The target, a bacterial DUF2479 domain-containing protein: MVDRIKLVQNDTGPQIRVVLSDQVTGNPIDLTGATVTLNFREVDGTTALFSRLAFINPEYAPSGIAYIEWEPGDLDVPAGDYEGEIEVVNATGARETIYEKLRFRVREEIA

The starting binder, a nanobody: EVQLVESGGGLVQAGGSLRLSCVASGITISNNQLAWYRQPPGNERDWVATIYKGSTYYADSVKGRFTVSRDNAKNTLYLQMNSLEPEDTATYYCWDHRNRIWGQGTLVTVSS

Backbone model:
């Protein structure tokens, strides 16, 4: 699949820029005062292997832009295919799960 | 228990400077997204500055006058405020994005 984000075991890169939009209106989701979490799991898994809080630059928050950066240990997973489900908790505490999932391919590190 | 404790607020004349501190306990701040917000009397909280890893971000109203920084060894976030104006009068809060917690706030009053 050409739309999979390519990752390497045990790397802390790359940074993933996401643009979050309301599926009904197509408008950017206003991330002001919000938190955005990526739940990283095996394809068709039921439980996240880890959850990663995205960085939100307040200047671009109204445009629905968030950035995912891996912490050490996040990509200490077997090579294979993974998916990410994005959850937004807005400033008032309302929760929304983004329908479209991110797709990842993790390959073995060479040493 | 996770806590953020602000300090350094006070009364200062226009044109003056203050340095605010926010000491974190129960968390490590080194890779955390931390921010300063302020709430002018009778108004909503406004974003002031954010630090994330090696990058800093500022609201237009404070750019060039305020500097956010952190000292990971002291687990402390700072806000250096220079060229203070009466419009900067507010209660200043630090914000920990990861844990979604606020400090108690520290009052800054800038007299004309």
């Amino acid at each position: 699949m050409v739309d999979r984000i390519k990752l390497v075991q045990n790397d802390t890169g790359p940074q993933i820029r996401v643009v979050l939009s309301d599926q009904v209106t197509g408008n950017p989701i206003d991330l002001t005062g919000a938190t955005v979490t990526l739940n990283f799991r095996e394809v068709d898994g039921t439980t996240a292997l880890f959850s990663r809080l995205a960085f939100i630059n307040p200047e671009y928050a109204p445009s629905g832009i968030a950035y995912i950066e891996w912490e050490p240990g996040d990509l200490d997973v077997p090579a294979g295919d993974y998916e990410g489900e994005i959850e937004v908790v807005n400033a008032t505490g309302a929760r929304e799960t983004i329908y479209e999932k991110l797709r990842f391919r993790v390959r073995e590190e060479i040493a | 228990e996770v806590q953020l404790v602000e300090s350094g607020g006070g009364l200062v004349q226009a044109g003056g400077s203050l340095r605010l501190s926010c000491v974190a306990s129960g968390i490590t701040i080194s890779n955390n997204q931390l921010a300063w917000y302020r709430q002018p009397p009778g108004n909503e909280r406004d974003w002031v500055a954010t630090i994330y890893k090696g990058s800093t971000y500022y609201a237009d109203s404070v750019k060039g006058r305020f500097t956010v920084s952190r000292d990971n060894a002291k687990n402390t976030l700072y806000l250096q405020m220079n060229s203070l104006e009466p419009e900067d009068t507010a209660t200043y809060y630090c914000w920990d994005h990861r844990n979604r917690i606020w400090g108690q706030g520290t009052l800054v009053t800038v007299s004309s």

The site is a patch of target strands and loops, with Leu53, Phe55 and Pro58 offering hydrophobic surface and Glu69 and Glu71 negative charge. The binder meets it with all three CDR loops and its framework Trp47. Residues are numbered sequentially along each chain, without an antibody numbering scheme. All structures and binding effects here are computed rather than measured, and may be mistaken.

In the first step, do arginine in place of Thr50 and tyrosine in place of Lys53 compromise binding? In the binder's CDR2, Thr50 rests on the target's Pro58, and Lys53 forms a salt bridge with its Glu69. Yes, predicted binding suffers, and no reliable pose emerges. Crowding or the lost charge pair could be responsible, but the two mutations cannot be separated.

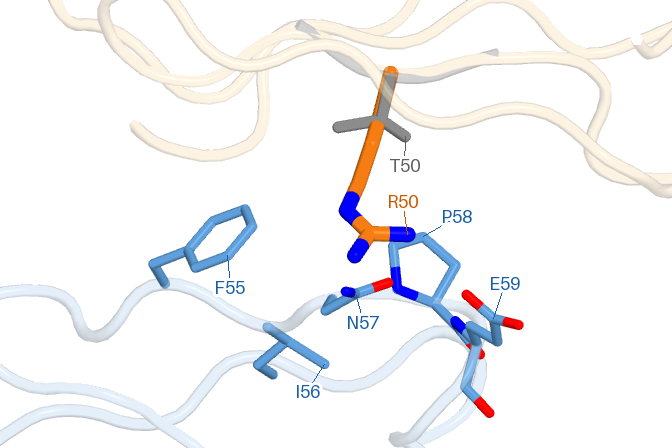
Arginine in place of Thr50 near the target's Phe55 and Pro58, overlaid on the earlier pose, with the old side chain gray, the new one orange and target residues blue. Only one of the repeated predictions is pictured each time, with dashes for its possible hydrogen bonds; a bond that most other predictions lack is treated as absent in the text.

With tryptophan in place of Gly54, is the binder expected to keep, gain or lose binding? This CDR2 glycine has no lasting contact with the target. It is likely to lose some. The pose is uncertain and the contacts offer no explanation, though the loop may need glycine's flexibility.

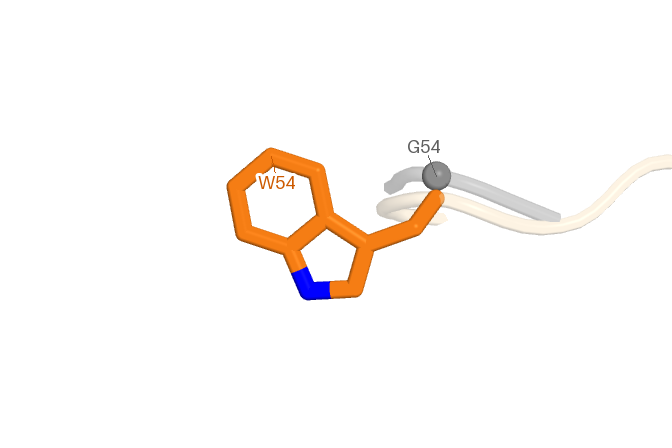
Tryptophan in place of Gly54, overlaid on the earlier pose, with no target residue near enough to draw.

Does binding get worse or better with arginine in place of Tyr52? This CDR2 tyrosine lies against the target's Phe55 and hydrogen-bonds to its Glu69. Worse, most likely, with no settled pose. Arginine could in principle pair with the glutamate, but its long, flexible chain may be a poor substitute for a ring.

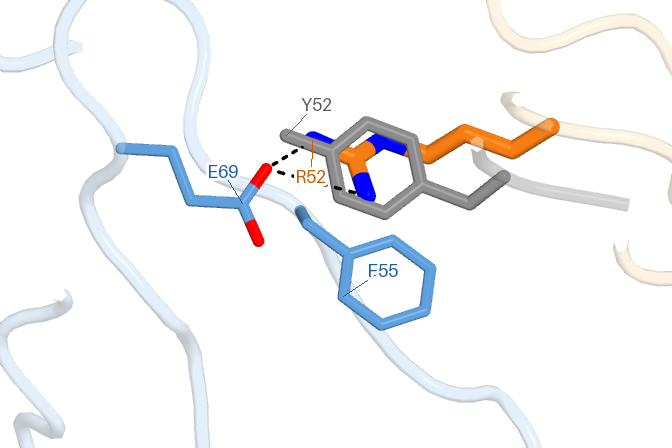
Arginine in place of Tyr52, with the target's Phe55 and Glu69.

Would tryptophan in place of Tyr52, the same ring between the target's Phe55 and Glu69, outperform the working design? No, it is predicted to underperform, and its placement is unclear. Aromatic character alone seems insufficient, and the double ring may be too bulky.

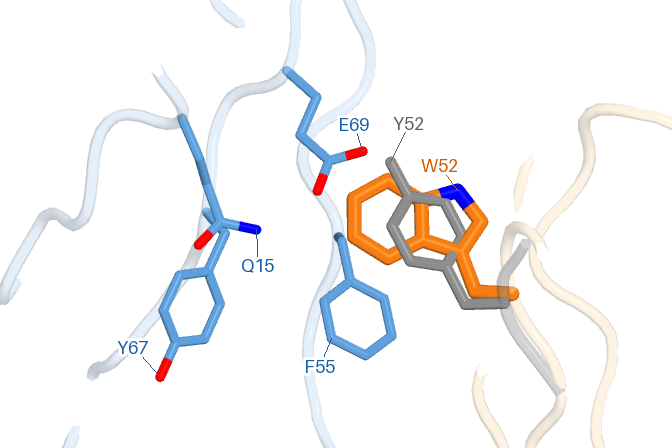
Tryptophan in place of Tyr52, with the target's Gln15, Phe55, Tyr67 and Glu69.

Suppose the binder has lysine in place of Arg100, a CDR3 residue that hydrogen-bonds to the target's Thr35 and leans on both Thr35 and Val89. What happens to binding? It probably weakens, and no dependable pose is found. The charge is unchanged, which suggests that arginine's reach or its flat, hydrogen-bonding tip matters.

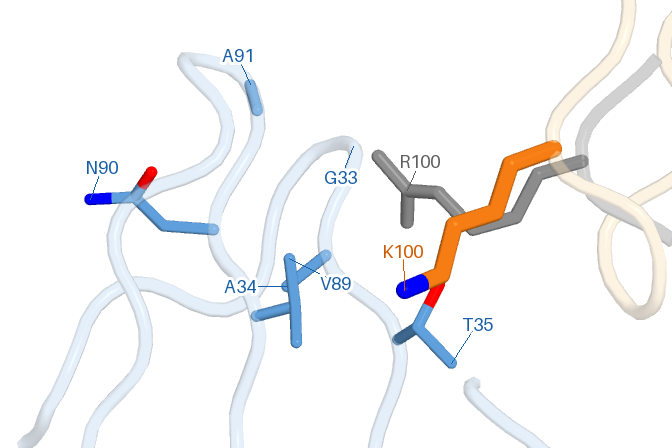
Lysine in place of Arg100, with the target's Thr35 and Val89.

Does tryptophan in place of His97 compromise binding? This CDR3 histidine nestles against the target's Thr35, Leu53 and Ile56. Yes, the prediction is for weaker binding, without a trustworthy pose. A larger ring might cover more hydrophobic surface, but perhaps there is no room for it.

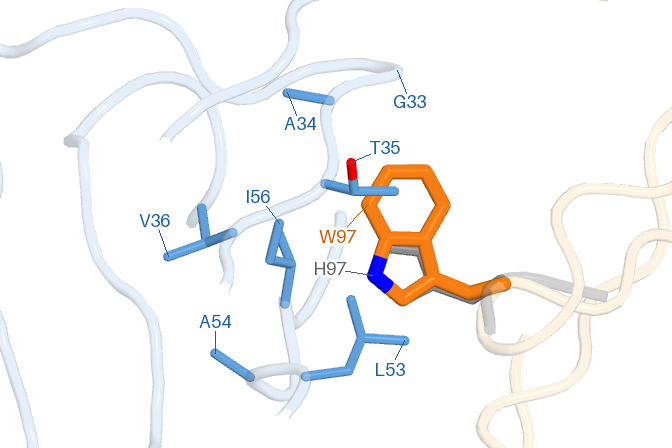
Tryptophan in place of His97, overlaid on the earlier pose near the target's Thr35, Leu53 and Ile56.

Should we expect glutamate in place of Arg98 to keep, gain or lose binding? This CDR3 arginine touches the target's Leu53 and pairs with its Glu71, but also sits near its like-charged Arg52. A loss is likely, and the pose is unresolved. Reversing the charge may simply trade repulsion from the target's Arg52 for repulsion from its Glu71.

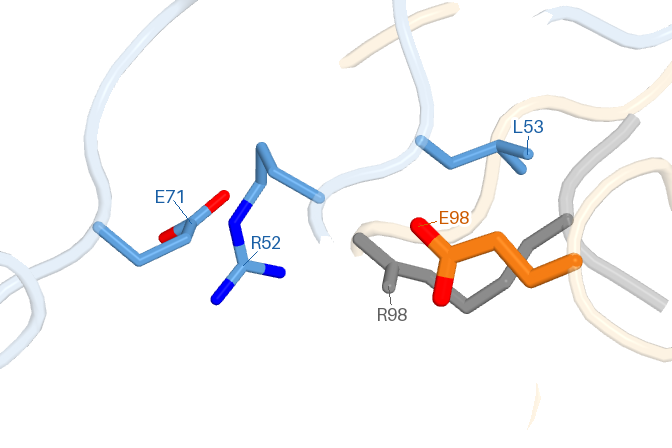
Glutamate in place of Arg98, with the target's Arg52, Leu53 and Glu71.

Is binding worse or better with histidine in place of Tyr52, whose target partners are still Phe55 and Glu69? Better, most likely, and this becomes the working design. Histidine keeps the packing and the hydrogen bond, and now also presses against Glu69. The binder's Gln33 gains a hydrogen bond to the backbone of the target's Ala54, and the binder's Lys53 a salt bridge to the target's Glu71. A compact polar ring may let the surfaces sit closer.

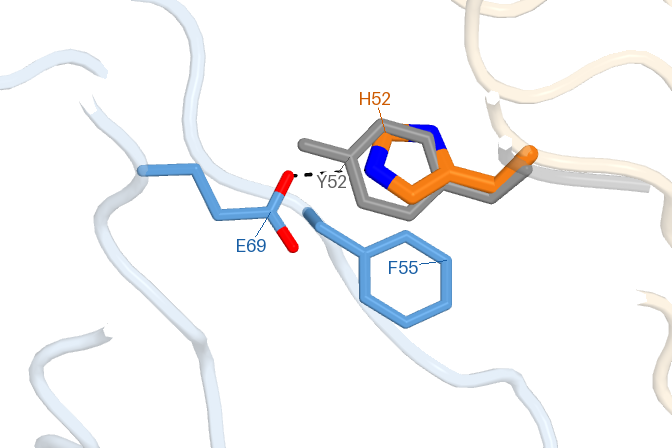
Histidine in place of Tyr52, with the target's Phe55 and Glu69.

Does tryptophan in place of Tyr57, a CDR2 residue resting on the target's Phe55, outperform this working design? No, it is predicted to fall far short, and yields no convincing pose. The larger ring may not fit the interface as it is presently arranged.

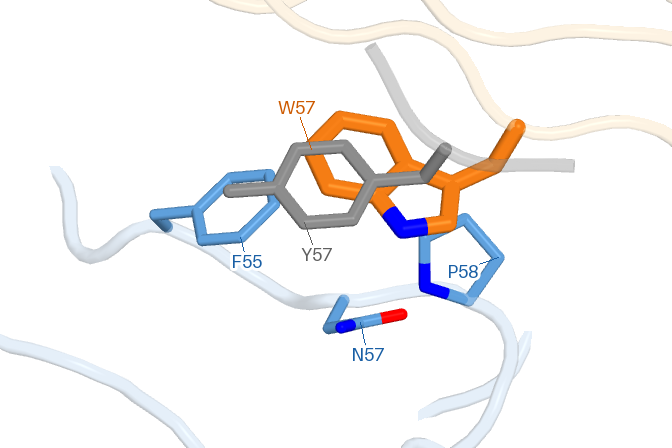
Tryptophan in place of Tyr57, with the target's Phe55, Asn57 and Pro58.

What would happen with glycine in place of Arg100, which now simply packs against the target's Thr35? Binding would probably weaken. Glycine makes no lasting contact. The binder's Lys63 and Arg98 gain salt bridges to the target's Glu59 and Glu71, respectively, while the binder's Lys53 loses its bridge to Glu71 and Arg98 leaves the target's Leu53. Arg100 may help hold this edge of the interface in position.

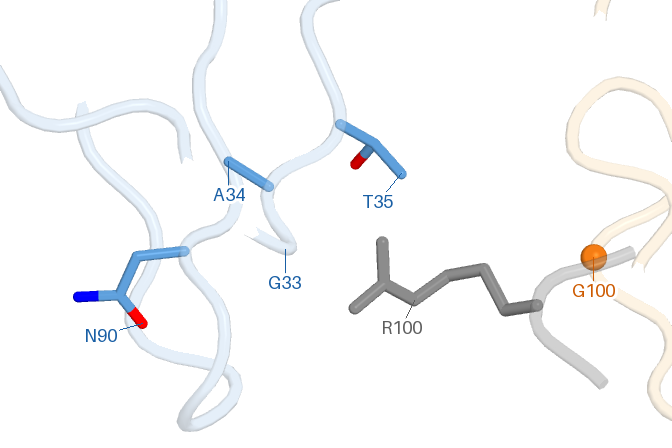
Glycine in place of Arg100, with the target's Thr35 and its neighbors.

Is binding compromised by glutamate in place of Tyr57 together with lysine in place of Arg100? The old residues lie on the target's Phe55 and Thr35, respectively. Yes, severely, according to the prediction, and no clear pose remains. The lysine was already unfavorable alone, and glutamate is a poor partner for a phenyl ring, but their shares of this loss are unknown.

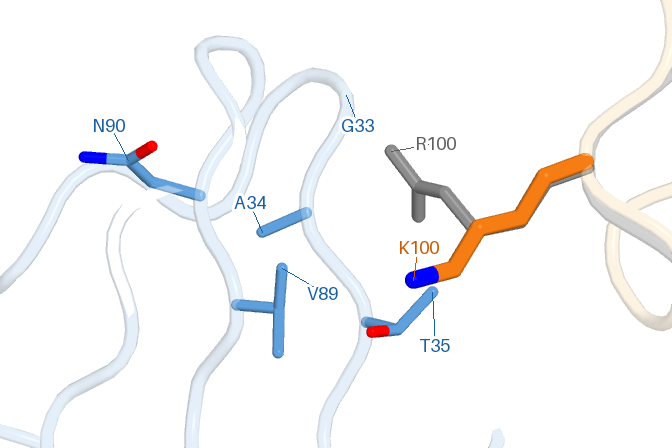
Lysine in place of Arg100, overlaid on the earlier pose near the target's Thr35 and Val89.

With isoleucine in place of Lys53 and tryptophan in place of Tyr57, is binding expected to hold, rise or fall? The lysine bridges to the target's Glu69 and Glu71, and the tyrosine rests on its Phe55. It is likely to rise, and both mutations join the working design.

The pose shifts. Isoleucine packs along the target's Glu69, Trp70 and Glu71, and its backbone hydrogen-bonds to Glu69. Tryptophan spans the target's Phe55 and Tyr67, and the binder's Trp47 gains contact with the target's Phe55 and Asn57, although CDR3 loses some packing. Since this tryptophan fared badly alone, isoleucine may permit an arrangement that accommodates it. Isoleucine's effect by itself is untested.

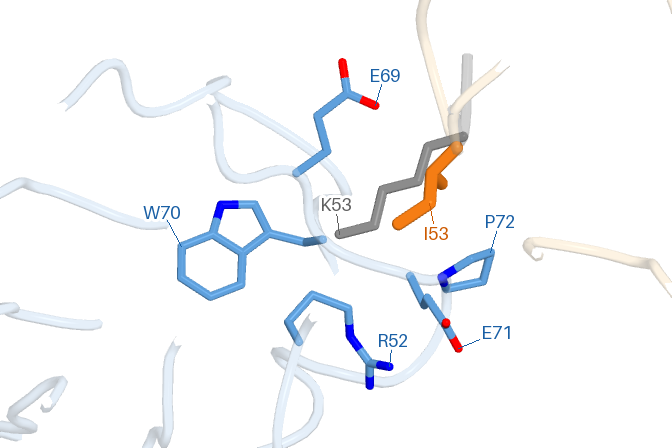
Isoleucine in place of Lys53, with the old binder overlaid on the new pose beside the target's Glu69, Trp70 and Glu71.

Does binding get worse or better with proline in place of Arg98, which pairs with the target's Glu71 while sitting near its Arg52? Better, most likely, and the mutation is carried forward. Proline only grazes the target's Leu53. The binder's His52 leaves the target's Phe55 and Leu53 backbone to pack against and hydrogen-bond with Glu71, while the binder's Asn31 moves from the target's Glu71 to Pro72. Unlike glutamate, a neutral residue avoids repulsion from either nearby charge, and proline may also stiffen the loop.

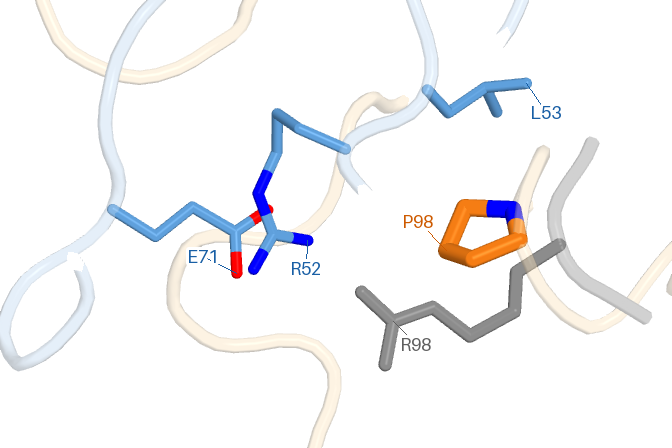
Proline in place of Arg98, with the target's Arg52, Leu53 and Glu71.

Would tyrosine in place of His52 outperform the working design in this setting? Histidine now touches the target's Glu69 and Glu71, hydrogen-bonding to the latter. No, tyrosine is predicted to underperform. It packs on the target's Leu53 and Glu69 and bonds to the Leu53 backbone, giving up Glu71. The binder's Ile53 gains the target's Trp70 but loses Thr12 and its backbone bond to Glu69. The longer ring seems to displace CDR2.

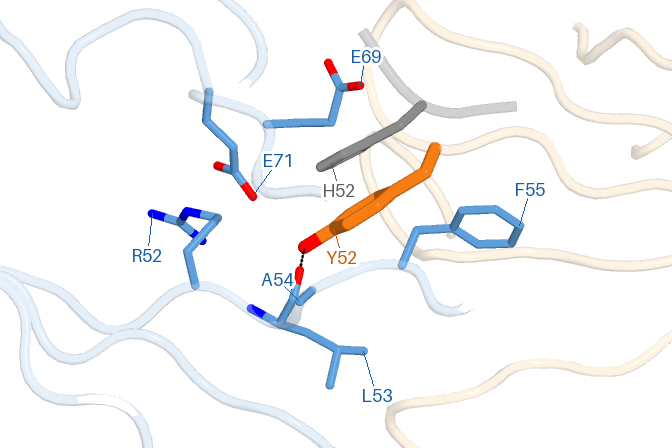
Tyrosine in place of His52, with the target's Leu53, Glu69 and Glu71.

Suppose we introduce arginine in place of Asn31 and phenylalanine in place of Trp57. The CDR1 asparagine touches the target's Pro72, and the tryptophan covers its Phe55 and Tyr67. What becomes of binding? It probably weakens sharply, with no credible pose. Arginine may crowd the proline, or the smaller ring may cover too little, and this step cannot distinguish the two.

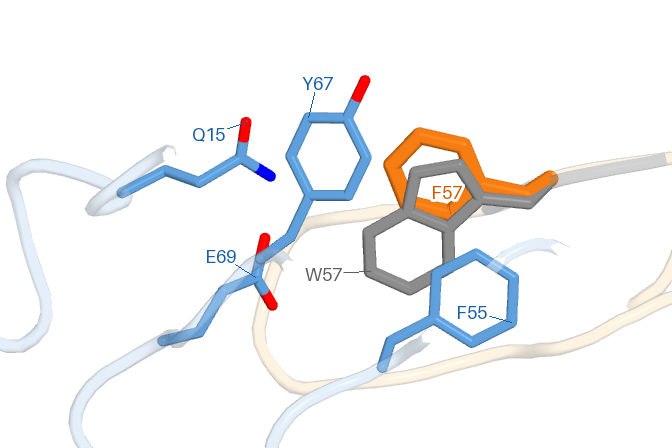
Phenylalanine in place of Trp57, overlaid on the earlier pose near the target's Phe55 and Tyr67.

Does phenylalanine in place of Gly54, whose backbone now hydrogen-bonds to the target's Glu69, compromise binding? Yes, the predicted loss is large, and the binder has no well-defined pose. As with tryptophan here, a bulky side chain may disturb a loop shape that glycine allows.

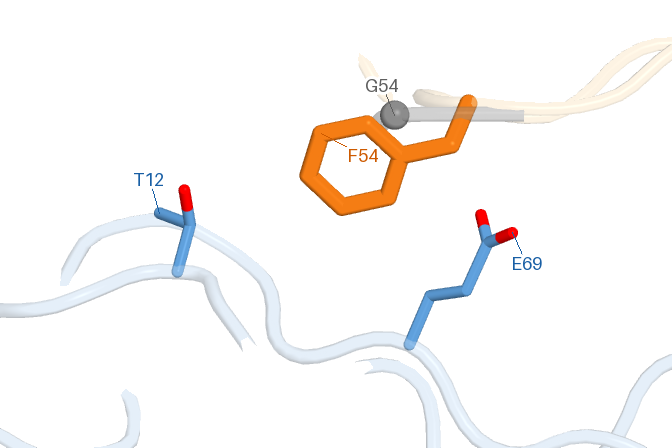
Phenylalanine in place of Gly54, with the target's Thr12 and Glu69.

The best design overall carries His52, Ile53, Trp57 and Pro98. It is predicted to bind far better than the starting nanobody, with a confidently modelled interface.

Its sequence: EVQLVESGGGLVQAGGSLRLSCVASGITISNNQLAWYRQPPGNERDWVATIHIGSTWYADSVKGRFTVSRDNAKNTLYLQMNSLEPEDTATYYCWDHPNRIWGQGTLVTVSS

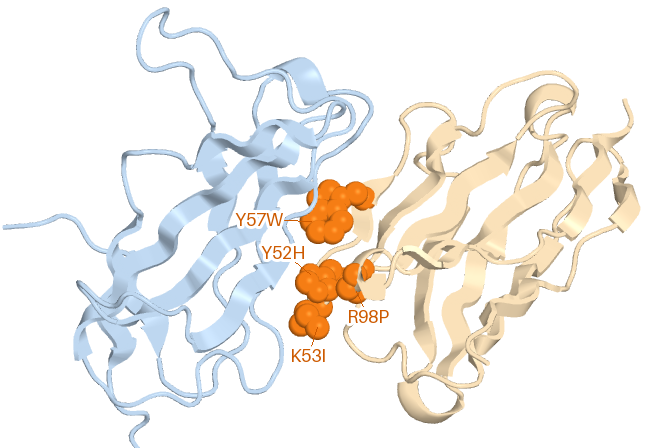
The final complex, with the target pale blue, the binder pale orange and the side chains that differ from the start as orange spheres.

For this target, the predictions favor a binder that surrounds the target's Phe55, here with Gln33, Trp47, Thr50 and Trp57. Tryptophan at binder position 57 also reaches the target's Tyr67, but is favored only alongside Ile53. At the target's Glu69 and Glu71, the predictions favor close packing and hydrogen bonds, with no salt bridge required. The binder supplies a compact polar ring at 52, a branched hydrophobic side chain at 53 and glycine at 54, while its Ser55 and the backbone from 53 to 55 hydrogen-bond to Glu69.

In CDR3, the favored choices are histidine at 97 against the target's Leu53, neutral proline at 98, and arginine at 100 reaching the target's Thr35. The predictions argue against larger side chains at binder positions 52 and 97, aromatic rings at 54, either charge at 98, and shortening Arg100. They also caution against judging a mutation apart from its neighbors, since the same tryptophan can be unfavorable alone and part of an improvement in company.